# A minibinder against ribosome-recycling factor

The target was ribosome-recycling factor from the Parcubacteria group.

Target sequence: MQHPLVEQHRPEFDAVIEAAKAELGAIRTGRANPMMVEHVQVEAYGARTPLKQLASVTVPEPSCVLIEPWDKGIVKDVERALVEARLGLTPSNEGNVIRLRVPPLTSETRAELVRVVSGKAEQLKTRLRGIRDAVREAVGKAEKAKEITQDDRYQIFEAVDKLTKEYTEKLKGMGDRKTDEINTI

Starting binder sequence: PPPPTPKEVAREFYPDFHAILRGLREAEPGSEEAKELAQENQDLYNEYREQMQRARRRERRRRRQ

A model of the two together, with the target as the first chain:
């Protein structure tokens, strides 16, 4: 993987993986995530501050976000902010902590999200193959122009095909994990 | 010693967060003291976030094994 033509395209392969992280990560799984509430602005101490700075936000179980304010004196302020944020979640004030239950996905919604994951994964795999094909075309042109040997072409083809396979398997793993998360109760 | 779980990270940082927020409760809103404490709160959160992210990654790896 030291040939300049292959290394020139490595950032494009990495960009596909970054796109996969962003696009698959945006799909709601019905599982609790601290990021669901961390942005919520809380009016306390004469100022508005993001919840993440005022409380420990953890996920003790897959369906629950636990919010433990660092200062017990603001539990009601935190609860009010969560209600006003209209998250579609019902806060349960348990004195010193607040629990948010994340409702499960319906079977129909779950099936739809799995199809979305599968579709995005196939689109991303197609982008990987497009990058590979572009590299192979550039290498073929370089050989025709006598800039590299036939042996160089074969070595580069093998290298880019191997790289494409590795990234394709990484994508498959990401998609499979997301599908399992969506289907796990 | 084994690296901390997410719950243990939160417990470790609790006294420092609590002390800063108690100071904010006692400080006059808009004062220089309140501004300094608000900055300390943000700095402490940044440190906490990094340790919490590492702890969450470790816990996910452990569950897969």
């Amino acid at each position: 993987m030291q040939h300049p033509l292959v290394e020139q395209h490595r950032p494009e392969f990495d960009a596909v993986i970054e796109a996969a992280k962003a696009e698959l990560g945006a799909i709601r799984t019905g599982r609790a995530n601290p990021m669901m509430v961390e942005h919520v602005q809380v009016e306390a101490y004469g100022a508005r501050t993001p919840l993440k700075q005022l409380a420990s936000v953890t996920v003790p179980e897959p369906s629950c976000v636990l919010i433990e304010p660092w200062d017990k004196g603001i539990v009601k302020d935190v609860e009010r902010a969560l209600v006003e944020a209209r998250l579609g979640l019902t806060p349960s004030n348990e004195g010193n902590v607040i629990r948010l239950r994340v409702p499960p996905l319906t079977s129909e919604t779950r099936a739809e999200l799995v199809r979305v994951v599968s579709g995005k994964a196939e689109q991303l795999k197609t982008r990987l193959r497009g990058i590979r094909d572009a590299v192979r075309e550039a290498v073929g042109k370089a050989e025709k122009a006598k800039e590299i040997t036939q042996d160089d072409r074969y070595q580069i083809f093998e290298a880019v095909d191997k790289l494409t396979k590795e990234y394709t398997e990484k994508l498959k793993g990401m998609g499979d994990r997301k599908t399992d998360e969506i289907n796990t109760i | 010693p084994p690296p901390p779980t997410p719950k243990e990270v939160a417990r470790e940082f609790y006294p420092d967060f609590h002390a800063i927020l108690r100071g904010l409760r006692e400080a006059e809103p808009g004062s220089e003291e309140a501004k300094e404490l608000a900055q300390e709160n943000q700095d402490l959160y940044n440190e906490y976030r990094e340790q919490m992210q590492r702890a969450r990654r470790r816990e996910r790896r452990r569950r897969r094994q």

All structures and binding outcomes here were computed predictions; none was measured in an experiment.

## The aromatic contacts around target Trp70 and Gln53

The first mutant, Y14E, replaced a tyrosine on binder helix 1 that rested against target Trp70. Relative to the starting design, which served as the current lead, predicted binding deteriorated. The mutant had no reliable placement on the target, so I could only infer that a small, negatively charged carboxylate was a poor partner for the indole ring.

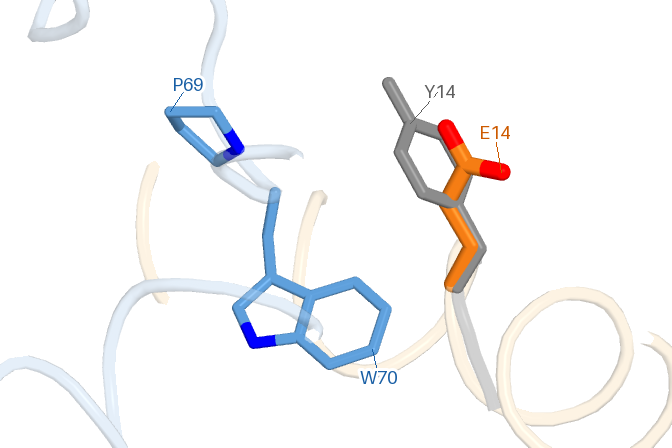
Y14E beside target Pro69 and Trp70, with the old side chain in gray, the new one in orange and target residues in blue. Dashes in these pictures mark polar contacts in a single prediction; a bond that most other predictions lack is treated as absent in the text.

Y45F/R56K altered helix 2, where binder Tyr45 lay against target Lys52 and Gln53, and binder Arg56 touched target Pro34 and hydrogen-bonded to the backbone of target Val57. Modelled with the target, this mutant seemed a weaker binder, and its position was uncertain. Both replacements were conservative, so the tyrosine hydroxyl, the arginine guanidinium or both may have mattered.

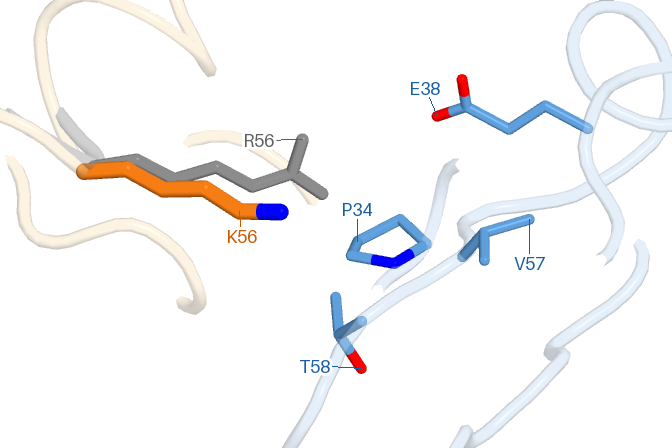
R56K, overlaid on the lead's pose, near target Pro34, Glu38 and Val57.

Y45H/Y48E replaced two binder tyrosines, Tyr45 beside target Lys52 and Gln53, and Tyr48 against target Trp70. The way I saw it, the pair was a loss for predicted binding. No trustworthy complex emerged; reduced aromatic surface was a plausible cause, though I could not assign it to either position.

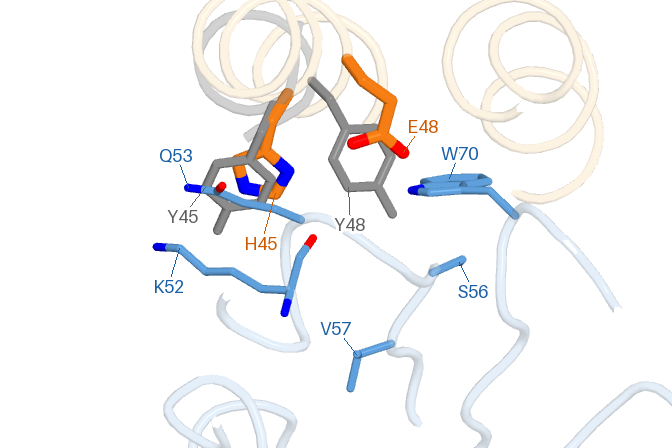
Y45H/Y48E with target Lys52, Gln53 and Trp70.

Q42M/Y45T changed binder Gln42, which only grazed target Gln53, along with binder Tyr45, which leaned on that same residue. Compared with the current lead, predicted binding fell, and the new contacts could not be read. Threonine, being short and β-branched, may have lost the ring's reach or unsettled the helix, but the methionine could also have contributed.

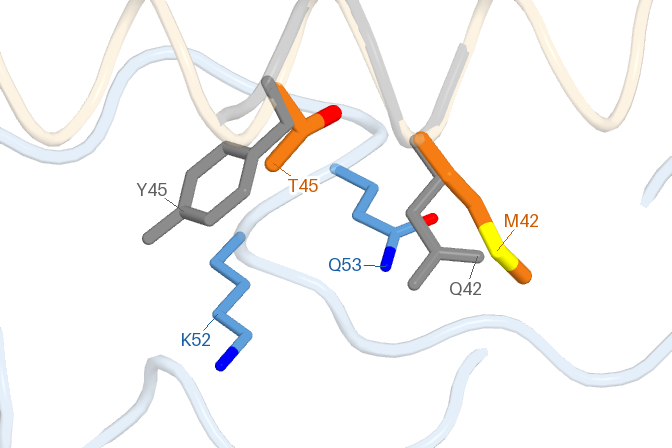
Q42M/Y45T, superimposed on the lead's pose, beside target Lys52 and Gln53.

## The patch around target Tyr45 and Asp71, and its neighbours

In Y14R/L21E, the replaced residues were binder Tyr14, on target Trp70, and binder Leu21, nestled among target Tyr45, Leu54, Trp70 and Asp71. The modelled mutant appeared to bind more weakly and found no settled orientation. Burying a glutamate among hydrophobic groups and next to an aspartate would be costly, although this pair did not isolate that effect.

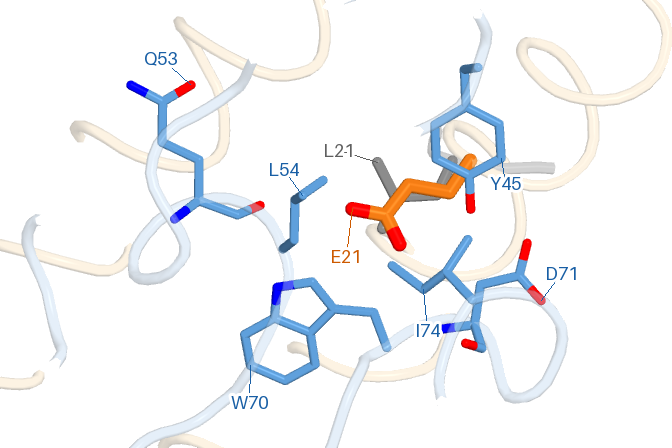
L21E among target Tyr45, Leu54, Trp70 and Asp71.

F17N/R25Q replaced binder Phe17, another partner of target Trp70, and binder Arg25, which lay on target Tyr45 and formed a salt bridge with target Asp71. I read the result as a loss for predicted binding. The geometry was unreliable, but two neutral amides presumably supplied neither the aromatic packing nor the charge pairing.

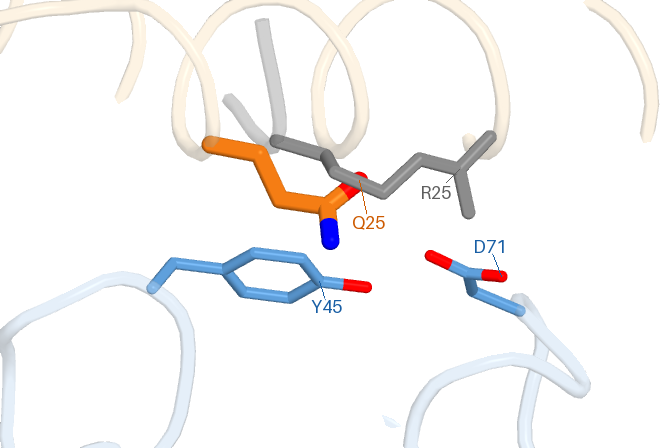
R25Q next to target Tyr45 and Asp71.

Y45Q changed only the binder tyrosine that covered target Lys52 and Gln53. Against the current lead, predicted binding declined, with no dependable docking. This single replacement suggested that a flexible polar chain could not stand in for the phenol ring, in keeping with the earlier mutants at this position.

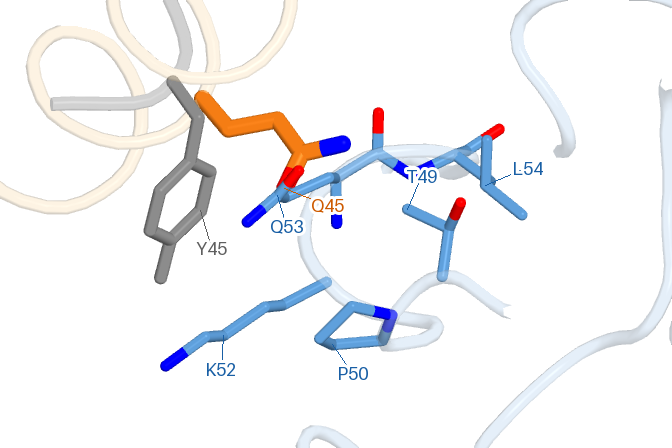
Y45Q, laid onto the lead's pose, near target Lys52, Gln53 and Leu54.

L21A shortened the binder leucine lying between target Tyr45, Leu54, Trp70 and Asp71. In the model, this was seemingly a weaker binder, with an ill-defined position. Alanine suits a helix well, so the likelier explanation was that a methyl group left the hydrophobic patch unfilled.

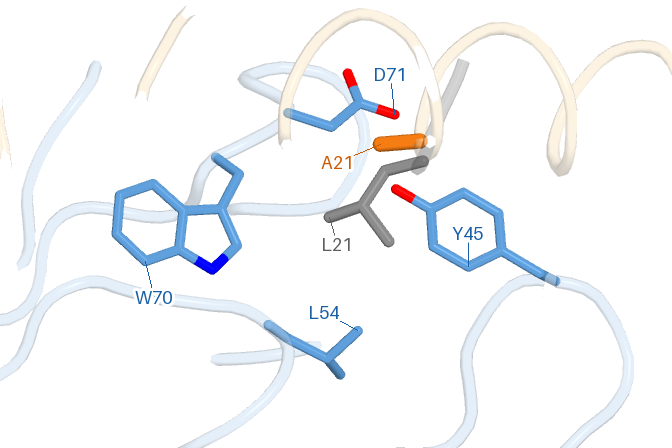
L21A with target Tyr45, Leu54, Trp70 and Asp71.

L24Y/R25W put aromatics in place of binder Leu24 and Arg25, both in contact with target Tyr45, the arginine also paired with target Asp71. To my eye, this was a setback for predicted binding. No convincing arrangement was found. Tryptophan could not keep the salt bridge, and two bulky rings may have crowded the site.

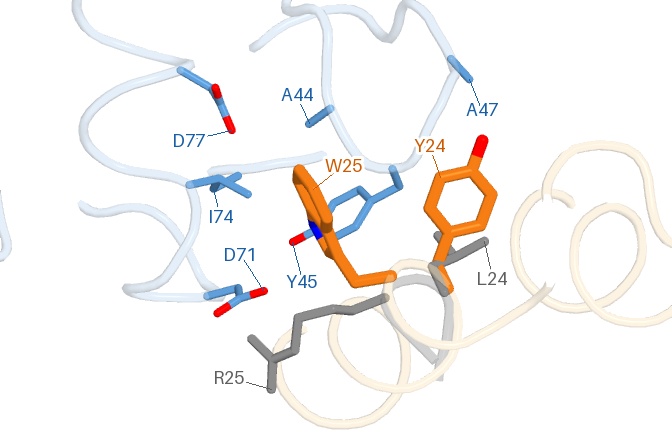
L24Y/R25W, overlaid on the lead's pose, near target Ala44, Tyr45 and Asp71.

F17W/L24V enlarged binder Phe17, against target Trp70, and shortened binder Leu24, against target Tyr45. The computed complex pointed to a weaker binder and was too uncertain to show contacts. Both positions stayed hydrophobic, so shape probably mattered at one or both. The starting design remained the current lead.

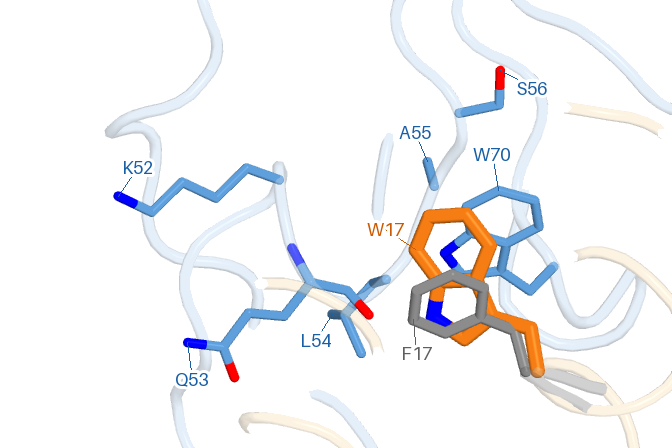
F17W, superimposed on the lead's pose, near target Leu54, Ser56 and Trp70.

## The arginine-rich stretch of helix 2

R54A replaced a binder arginine that had no persistent contact with the target. Relative to the current lead, predicted binding improved greatly, and the replacement was carried forward. Ala54 made no lasting contact either, but binder Arg56 gained a salt bridge with target Glu38. Perhaps alanine steadied the helix and eased repulsion among its many positive charges; the contacts at the replaced position did not explain the gain.

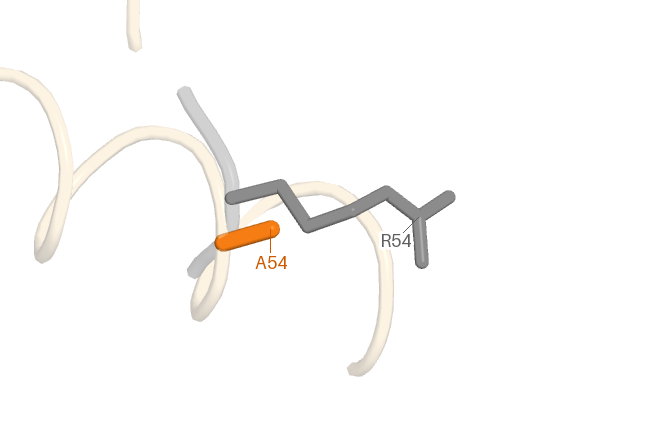
R54A on the binder, with no target residue near enough to be drawn.

F17I/R56L, made on this new lead, replaced binder Phe17, on target Trp70, and binder Arg56, which now engaged target Pro34, Glu38 and the Val57 backbone. Modelled with the target, it seemed a far weaker binder and was dropped. Its placement was unresolved, but leucine could form neither of the arginine's polar bonds and isoleucine lacked a flat ring, so either could have been responsible.

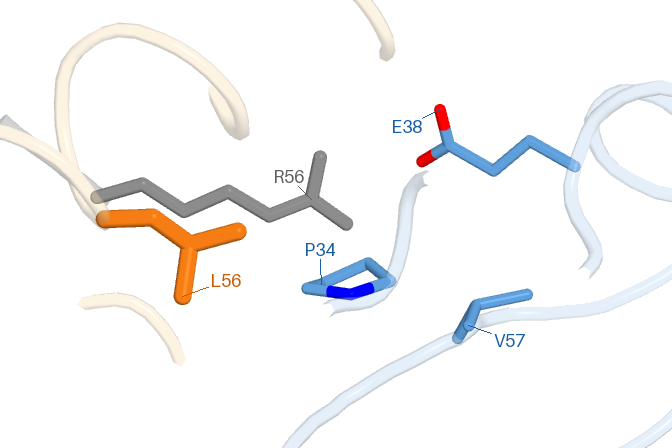
R56L, laid onto the lead's pose, beside target Pro34, Glu38 and Val57.

## The rim around target Trp70, Ala47 and Gln53

Y14R/A38F replaced binder Tyr14, which touched target Trp70, and binder Ala38 on helix 2, which had no regular partner. As I saw it, this was a gain for predicted binding, and the mutant became the current lead. Arg14 kept contact with target Trp70, lay against target Glu68 in a salt bridge, and hydrogen-bonded to the backbone of target Pro69. Phe38 reached target Ala47. Either the polar bonds or the added hydrophobic contact could have helped. Since arginine was tolerated here, L21E looked the likelier cause of the earlier Y14R/L21E result.

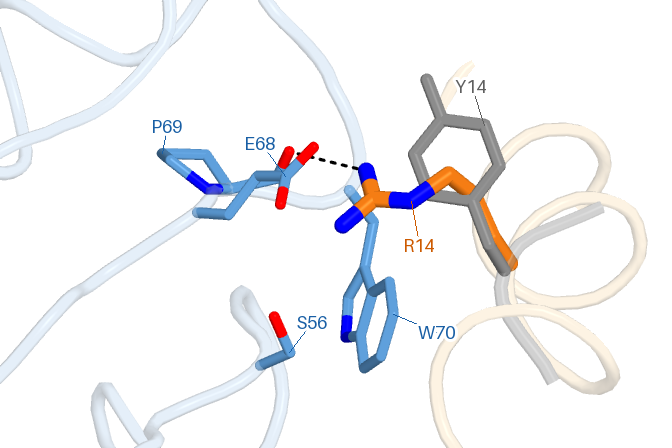
Y14R with target Glu68, Pro69 and Trp70.

H18Q replaced a histidine on binder helix 1 that just brushed target Trp70 and Asp71. Relative to the current lead, predicted binding stayed about the same, and the replacement was not kept. Gln18 rested on target Trp70 and hydrogen-bonded to its backbone, while binder Arg14 lost its bond to the backbone of target Pro69. One interaction may simply have offset the other.

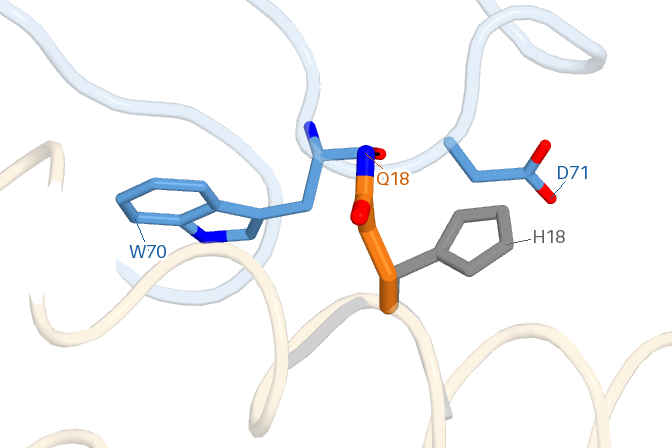
H18Q beside target Trp70 and Asp71.

R14Y/Q42A put tyrosine back in place of binder Arg14, which engaged target Glu68, Pro69 and Trp70, and shortened binder Gln42, at the fringe of target Gln53. The modelled mutant seemed a stronger binder and became the current lead. Tyr14 retained only the contact with target Trp70, and Ala42 still scarcely met target Gln53, so the contacts did not account for the gain. Alanine may have stabilised helix 2, but neither replacement was tested alone.

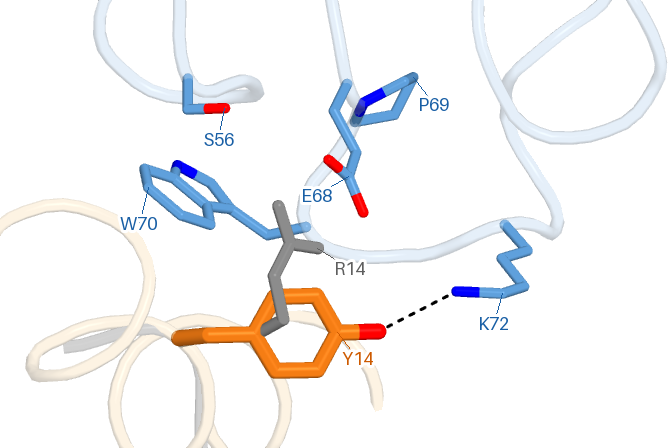
R14Y near target Glu68, Pro69, Trp70 and Lys72.

## The interface as a whole

The best design overall carried A38F/Q42A/R54A, with position 14 back at its original tyrosine. It was predicted to bind far better than the start, and its interface was modelled with confidence.

Final binder sequence: PPPPTPKEVAREFYPDFHAILRGLREAEPGSEEAKELFQENADLYNEYREQMQAARRRERRRRRQ

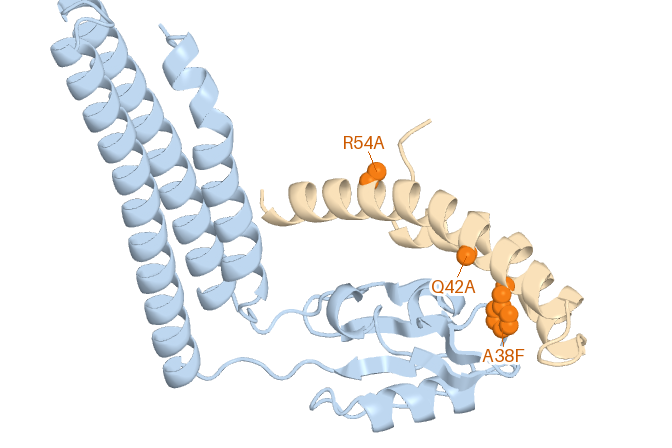
The final complex, with the target in pale blue, the binder in pale orange and the side chains of A38F/Q42A/R54A as orange spheres.

The predictions favored a binder that surrounded target Trp70 with aromatic rings: binder Tyr14, Phe17 and Tyr48, joined by Ala10 and a hydrogen bond from His18 to the target backbone. Position 14 also accommodated arginine, and position 18 glutamine. Alongside, they favored binder Leu21 filling the hydrophobic patch, Leu24 against target Tyr45, and Arg25 paired with target Asp71.

On helix 2, the preferred arrangement had binder Tyr45 over target Lys52 and Gln53, Asn41 bonded to the target Gln53 backbone, and Phe38 on target Ala47. Binder Arg56 linked target Glu38 and the Val57 backbone, while binder Arg64 paired with target Glu181. Away from the contacts, alanine was strongly preferred to arginine at binder position 54.

The clearest things to avoid, by these predictions, were glutamate at binder position 14, trimming Leu21 to alanine, and replacing binder Tyr45. Mutants that changed binder Phe17, Leu24, Arg25, Tyr48 or Arg56 also fared worse, though always as double replacements. Overall, the predictions favored keeping that aromatic and aliphatic core with its flanking arginines, and making changes at its edges.